# Mutations in a nanobody modelled against a Glaciecola histidine kinase

The starting design is a 119-residue nanobody that lies against a largely helical surface of a Glaciecola signal transduction histidine kinase protein containing a dimerisation/phosphoacceptor domain. All structures and effects described here come from models, and none has been checked by experiment.

Target (possibly a single domain): MNSLQQRVHDIRKPLNTISMQAELIKILSHANDTSLKVEEASNKIIFSAKHCSDLLQDLYEEIECLAAKPSASSKDR

Starting nanobody: EVQLVESGGGVVQPGGSLRLSCAASGSVLSMAIWAWYRQAPGKQRELVALIGTEDFTFSADSVKGRFTISRVNAKDTVYLQMNSLRPEDTALYYCYMFQVAGVRQFKYWGQGTLVTVSS

The predicted pose of the binder on its target:
């Protein structure tokens, strides 16, 4: 698996967590005495979004580094 | 494609027990949320019990202490053990499952299994 495929795989993990926790919140929103679990799920979403942002920032910096190298960037869009 | 098949419904006297099963055909991922809902005539569908990631379980107040949700991942099957059944538990019971595969989200509903509690 090449480095780009591994990065895509790593970014997908926090996105899947967001989806699962969002569905959990939707289900629990129609039930009583769920506020603590809803808050926990919401916090997992917030943490996963920050994690995904960090991974994307790392990828962005690598792309900027590659674009500054003349031989790598001159041929490809 | 996943299909959910419920079984175990029937007619039972008050105080009796039933165990509902919901088996999935097809691939179920480890990150799946399963739930049982029920709908009585003239009423809105309501959540009965949920089993989520990391063995989290939830049961509605109306069934807490009487109904237990469980799953066996090797069989892609969830169960609802229903004890101390009451006439107000009479309803059509539906199995629900949510999973994420790749970047896609999938929601599955069973056709339902009827539970009738009457003397």
């Amino acid at each position: 698996m090449n480095s780009l495929q591994q990065r895509v795989h790593d970014i997908r993990k926090p996105l899947n967590t967001i989806s699962m926790q969002a569905e959990l919140i939707k289900i629990l929103s129609h039930a009583n005495d769920t506020s603590l679990k809803v808050e926990e799920a919401s916090n997992k979403i917030i943490f996963s979004a920050k994690h995904c942002s960090d991974l994307l920032q790392d990828l962005y910096e690598e792309i900027e580094c590659l674009a500054a190298k003349p031989s790598a960037s001159s041929k490809d869009r | 494609e996943v299909q959910l098949v419920e079984s175990g419904g029937g007619v039972v006297q008050p105080g009796g027990s039933l165990r509902l099963s919901c088996a999935a055909s097809g691939s179920v991922l480890s990150m799946a949320i399963w739930a049982w809902y029920r709908q009585a005539p003239g009423k809105q569908r309501e959540l009965v019990a949920l089993i989520g990631t990391e063995d989290f379980t939830f049961s509605a107040d109306s069934v807490k202490g009487r109904f237990t949700i469980s799953r066996v991942n090797a069989k892609d099957t969830v169960y609802l053990q229903m004890n101390s059944l009451r006439p107000e538990d009479t309803a059509l019971y539906y199995c629900y499952m949510f999973q994420v595969a790749g970047v896609r989200q999938f929601k599955y509903w069973g056709q339902g299994t009827l539970v009738t509690v009457s003397s």

Numbering is sequential along each chain, with no antibody scheme, and residues belong to the nanobody unless marked as the target's. I33 in CDR1, L50, F56 and F58 in CDR2, and F98 and V100 in CDR3 cover a mostly nonpolar strip formed by target M20, L24, I27 and L28. Y96 and Q105 hydrogen bond to target E23 and S19 respectively, and E54 forms a salt bridge with target K44. This design is the first lead, and each variant is built on and compared with the current lead.

## L29A/A32N/V103T/K107A

L29 has no stable contact, A32 grazes target M20, V103 grazes target R12, and K107 sits near the like-charged target K26. The predicted effect is neutral, so the lead is unchanged. T103 packs against target R12 and A107 removes the charge pairing, but the E54 salt bridge is lost. These changes may be minor or may cancel.

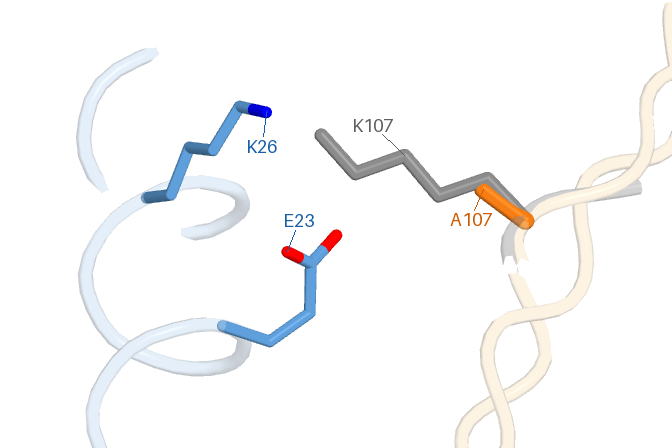
K107A beside target E23 and K26, with the old side chain in gray, the new one in orange and target residues in blue. Dashes in these pictures mark polar contacts in a single prediction; the description keeps to bonds found in a majority of the models.

## A32L/I33L/L50F

A32 is peripheral, whereas I33 rests on target M20, E23 and L24, and L50 on target L24 and I27. The predicted effect is strongly negative. L33 trades target L24 for I27, F50 adds target L28, and L32 remains marginal. The contacts do not explain so large a decline.

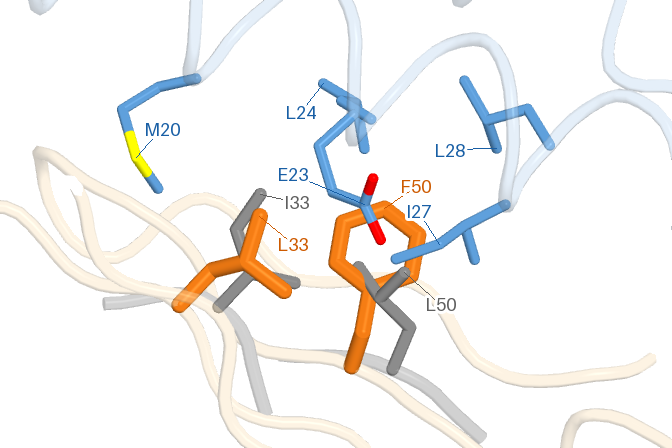
I33L and L50F with target M20, E23, L24, I27 and L28.

## F56W/F98G/V100I/G102D

F56 covers target L24, L28 and K37. In CDR3, F98 lies on target M20 and E23, V100 on target N16 and M20, and G102 skims target R12 and N16. Together the mutations have a negative predicted effect. D102 forms a salt bridge with target R12, I100 adds target S19, and V103 gains contacts. However, W56 misses target L24 and G98 has no side chain to pack, losses that probably outweigh the gains.

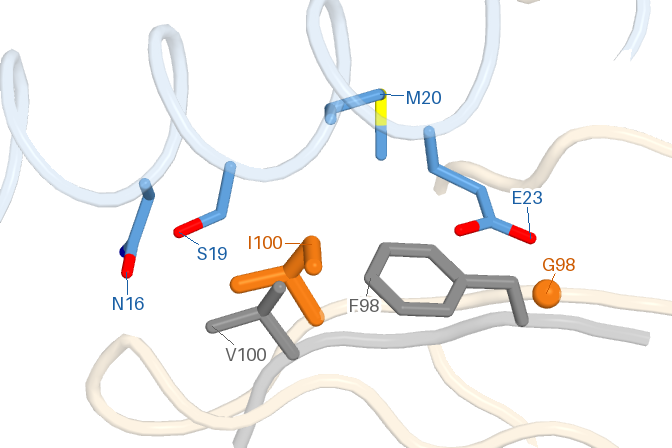
V100I and F98G with target N16, S19, M20 and E23.

## F56N/F98Y/V103I

F56 and F98 sit on the nonpolar strip, while V103 only brushes target R12. Here the predicted effect is negative. Y98 and I103 keep their predecessors' contacts, but the small, polar N56 retains only a faint touch on target L24. Losing that ring is the likeliest cause.

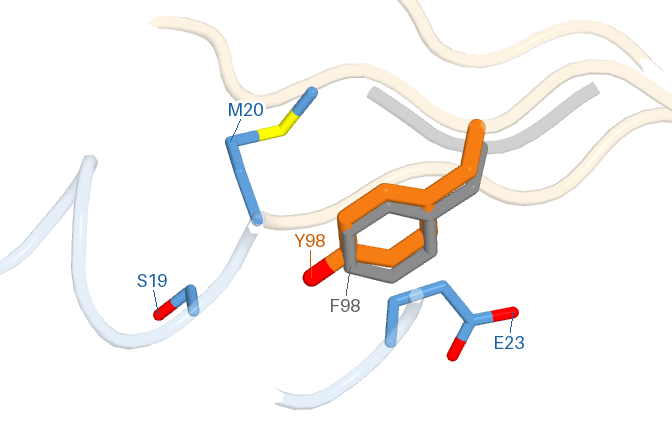
F98Y with target S19, M20 and E23.

## A32V/F56Y/K107N

A32 grazes target M20, F56 spans target L24, L28 and K37, and K107 neighbors target K26. No appreciable effect is predicted, and the lead stays. Y56 preserves the ring's contacts, suggesting room for a hydroxyl. V32 remains marginal, and N107 removes the like-charge pairing without evident benefit.

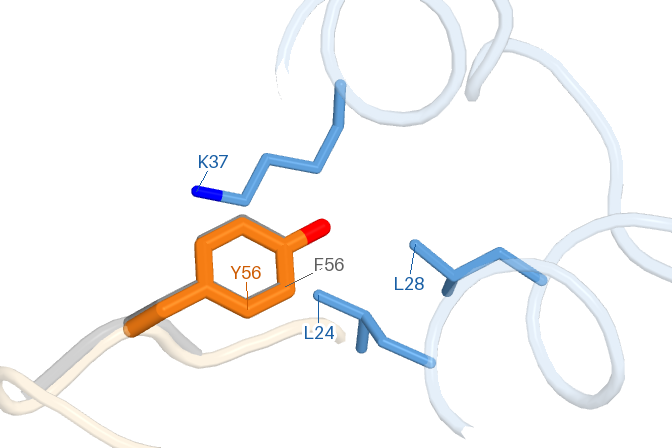
F56Y with target L24, L28 and K37.

## I33V/F58Q/F98G

I33 and F98 share target M20 and E23, and F58 covers target L28 and the loop residues A31 and T34. The predicted effect is negative by a wide margin, and the nanobody can no longer be placed reliably. Each mutation removes nonpolar surface, which plausibly leaves too little to anchor it.

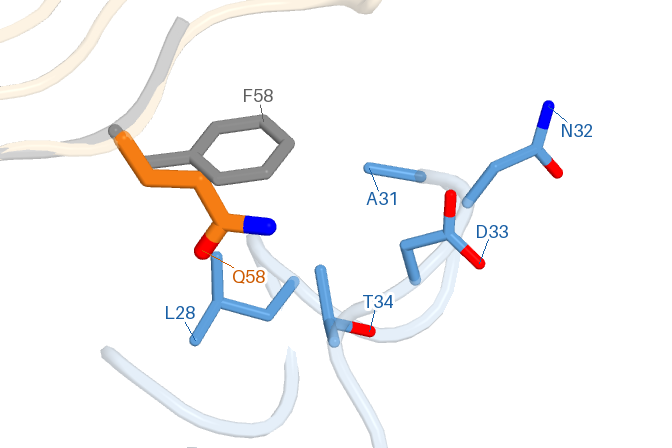
F58Q, with the variant laid onto the earlier design's pose, near target L28, A31, N32, D33 and T34.

## G52L/T57I/G102D

G52 and T57 in CDR2 make no stable contact, and G102 skims target R12 and N16. The predicted effect is positive, and this variant becomes the current lead.

L52 lightly touches target M20, Q21 and L24, and I57 makes a backbone hydrogen bond with target K37. D102 itself stays marginal, but V103 now packs on target L15 and forms a backbone hydrogen bond with target N16. K107 gains a salt bridge with target E23, while E54 loses its own. The benefit may come from better seating of both loops around an intact core, though no single mutation can be credited.

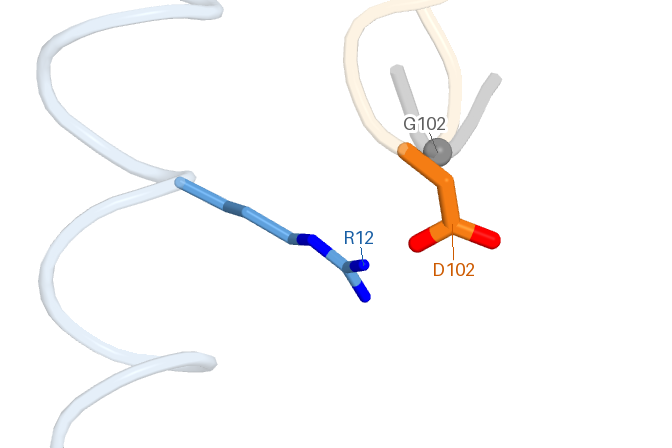
G102D beside target R12.

## Y96E/F98S/V100A

Y96 hydrogen bonds to target E23 and packs on target I27, while F98 and V100 together cover target N16, S19, M20 and E23. This set has a negative predicted effect. E96 puts a negative charge beside target E23, S98 scarcely reaches the surface, and A100 keeps only target M20. Repulsion and thinner packing probably both contribute.

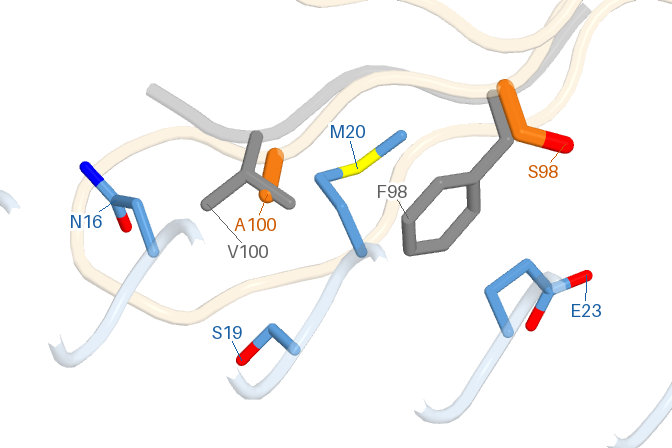
V100A and F98S with target N16, S19, M20 and E23.

## L50D/L52R/I57H

L50 rests on target L24 and I27, L52 grazes target M20, Q21 and L24, and the I57 backbone bonds to target K37. The predicted effect of the replacements is negative. D50 loses target L24, R52 approaches the like-charged target K44, and H57 loses the hydrogen bond. F56 also leaves target L24 and K37. Charged groups appear poorly suited to this nonpolar patch.

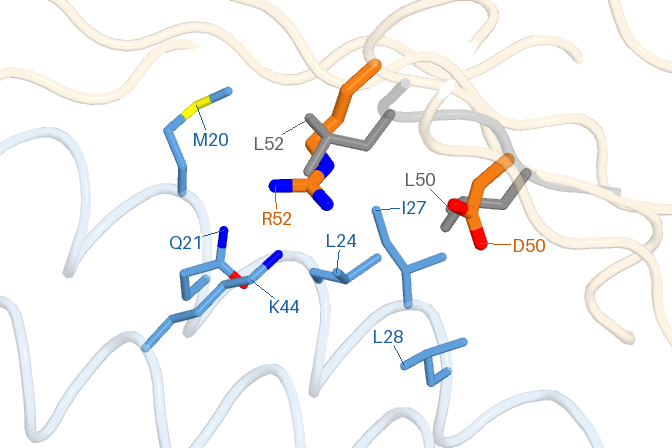
L50D and L52R with target M20, Q21, L24, I27, L28 and K44.

## I33M/V100N/V103W/K107E

I33 and V100 flank target M20, V103 engages target R12, L15 and N16, and K107 pairs with target E23. On balance the predicted effect is negative. M33 extends to target I27, but N100 makes only light contact, W103 keeps only target L15, and E107 turns a salt bridge into a like-charge pair. The CDR3 losses are the likely cause.

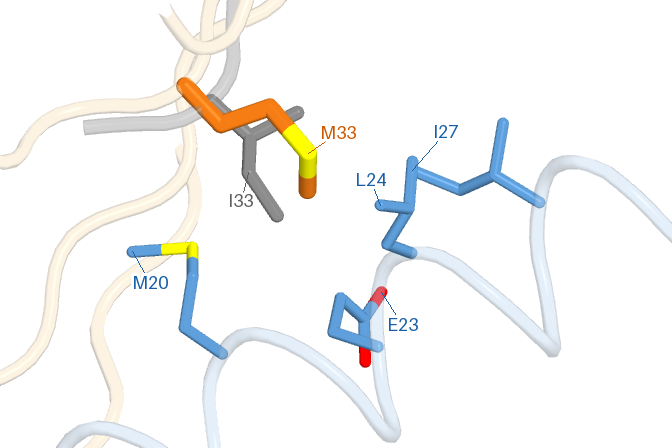
I33M with target M20, E23, L24 and I27.

## I33P/F56T/Y96N/F98L

I33, F56, Y96 and F98 together line the target from M20 to L28, with F56 also reaching target K37 and E40. A large negative effect is predicted, with no dependable placement of the nanobody. Removing several aromatic rings probably strips the core, and proline may also distort CDR1.

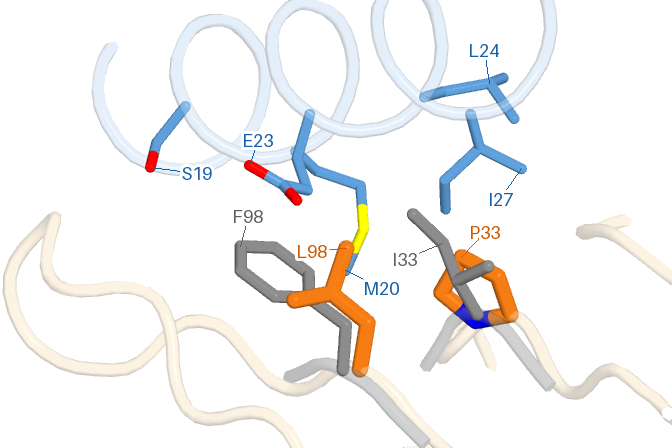
F98L and I33P with target S19, M20, E23, L24 and I27.

## D102G/Q105Y/K107E

D102 skims target R12 and N16, Q105 brushes target S19, and K107 pairs with target E23. The predicted effect comes out negative. Y105 packs against and hydrogen bonds to target S19, but E107 faces a like charge, and V103 loses target L15 and N16. Those V103 contacts appeared in both variants that introduced D102, so aspartate may help shape the loop.

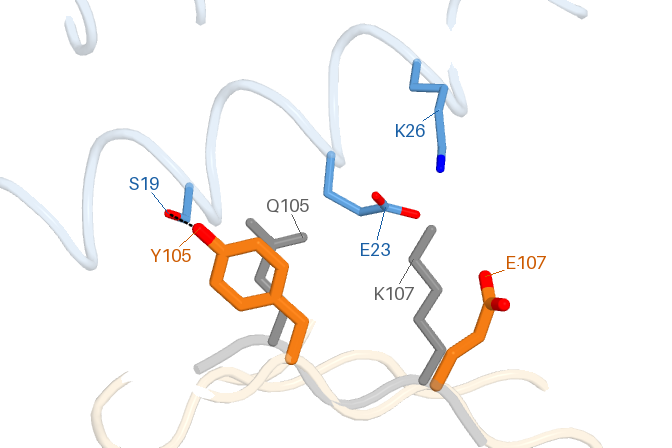
K107E and Q105Y with target S19, E23 and K26.

## I33L/L50R/L52I/F56Y

All of these positions meet target L24, with L50 also on target I27 and F56 extending to target L28, K37 and E40. The predicted effect is sharply negative. The pose shifts: R50 lies near the like-charged target K26, I52 packs on target E23, L24 and I27, L33 loses target L24, and Y56 keeps only that residue. Since tyrosine was tolerated earlier, arginine in the nonpolar patch is a likelier cause, as is L33, which has now accompanied a large decline twice.

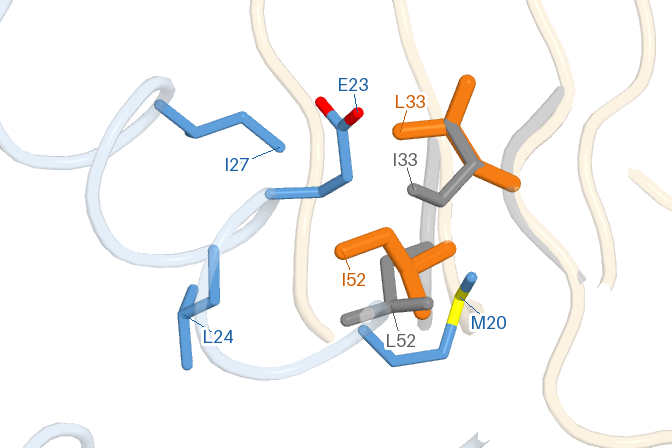
I33L and L52I, with the old binder laid onto the new pose, near target M20, E23, L24 and I27.

## L50Q/F56L/Y96A

L50 and F56 share target L24, L50 and Y96 share target I27, and Y96 bonds to target E23. For this variant the predicted effect is strongly negative, and the pose is uncertain. A polar side chain and the loss of aromatic rings probably leave the strip poorly covered.

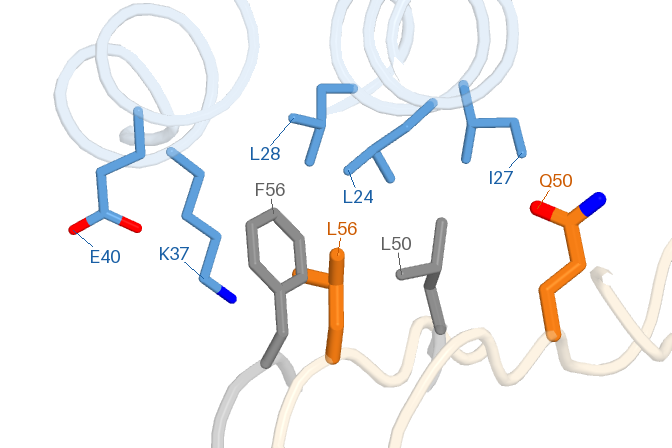
F56L and L50Q with target L24, I27, L28, K37 and E40.

## I33V/F56M/I57R/F98R

I33 and F98 cover target M20 and E23, while F56 packs against target K37 and the I57 backbone bonds to it. The predicted effect is large and negative, and no reliable complex emerges. Reduced packing is a plausible reason, perhaps worsened by arginines near target M20 and the positive target K37.

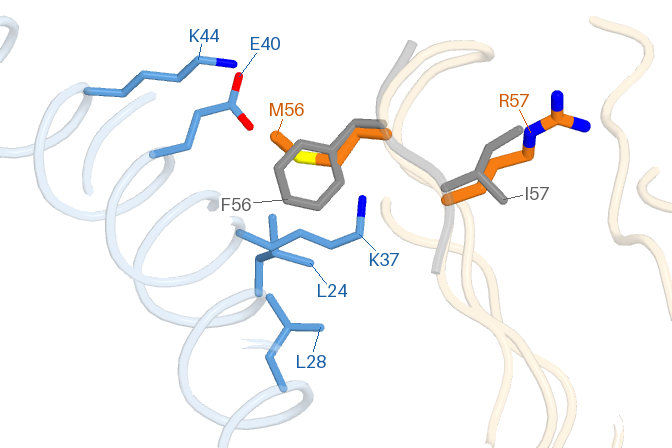
F56M and I57R with target L24, L28, K37, E40 and K44.

## L52D/Y96P/F98L

L52 grazes target M20, Q21 and L24, Y96 engages target E23 and I27, and F98 covers target M20 and E23. A negative effect is predicted. D52 packs on target L24 and forms a salt bridge with target K37, E54 regains target K44, and L98 keeps the old contacts. However, P96 loses contact and F56 leaves target L24. Salt bridges apparently do not make up for lost aromatic packing.

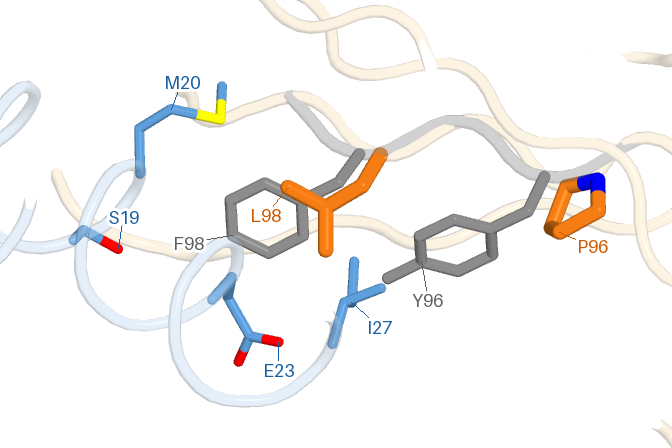
F98L and Y96P with target S19, M20, E23 and I27.

## L29S/M31W/A32N/I33F

In CDR1, L29 has no stable contact, M31 and A32 graze target M20, and I33 rests on target M20, E23 and L24. The predicted effect is positive, making this variant the current lead.

W31 lies across target K13, N16, T17 and M20 and hydrogen bonds to target T17. F33 keeps the old contacts and adds target I27, while S29 and N32 remain peripheral. L52 now packs on target M20 and Q105 bonds to target S19, although L47 and L50 leave target I27 and Y96 loses its hydrogen bond. The broad new rings probably supply the gain, but neither was tested alone.

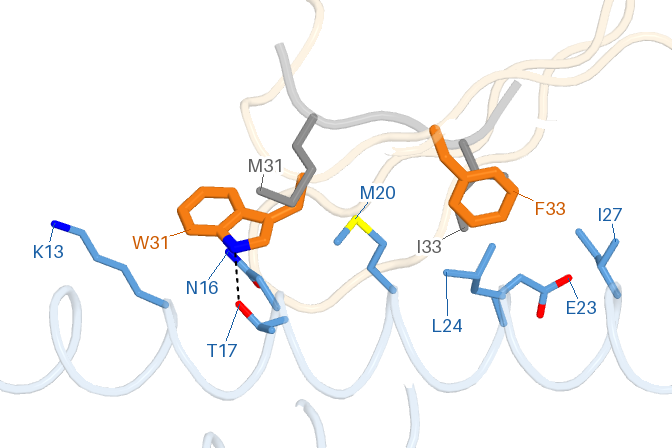
I33F and M31W with target K13, N16, T17, M20, E23, L24 and I27.

## Final design

The best design overall carries L29S/M31W/A32N/I33F/G52L/T57I/G102D. Its predicted effect relative to the start is strongly positive, and its interface is modelled with confidence.

Final nanobody: EVQLVESGGGVVQPGGSLRLSCAASGSVSSWNFWAWYRQAPGKQRELVALILTEDFIFSADSVKGRFTISRVNAKDTVYLQMNSLRPEDTALYYCYMFQVADVRQFKYWGQGTLVTVSS

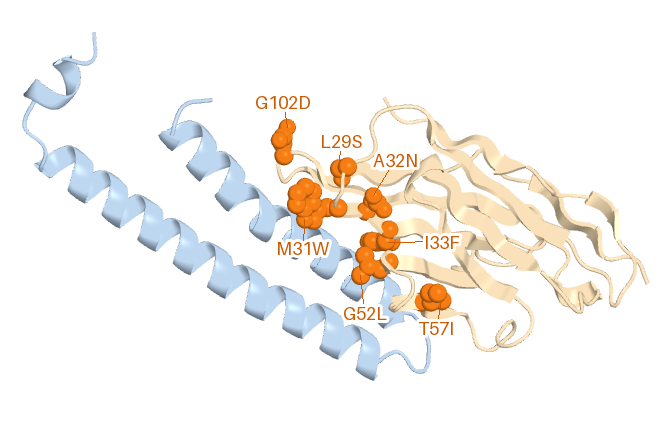
The final complex, with the target in pale blue, the nanobody in pale orange and side chains that differ from the start as orange spheres.

## What the predictions favor

The predictions favor broad nonpolar coverage of target M20, L24, I27 and L28. F33, F56, F58, Y96 and F98 supply aromatic rings, L50 and L52 fill in between, and W31 extends the interface toward target K13 and T17. Tyrosine can be tolerated at position 56. At the CDR3 end, compact V100 and V103 suit the target surface from R12 to M20, possibly helped by D102.

Polar contacts appear to play a supporting role: the I57 backbone with target K37, Q105 with target S19, and K107 with target E23. Positions 29 and 32 make little contact and seem more permissive.

The predictions disfavor shrinking the core rings, placing charged or polar side chains at positions 50 and 98, and putting glutamate at 96 or 107 beside target E23. Variants with leucine, valine or proline at position 33 also fare badly. Because every variant combines several mutations, these preferences for individual positions remain inferences.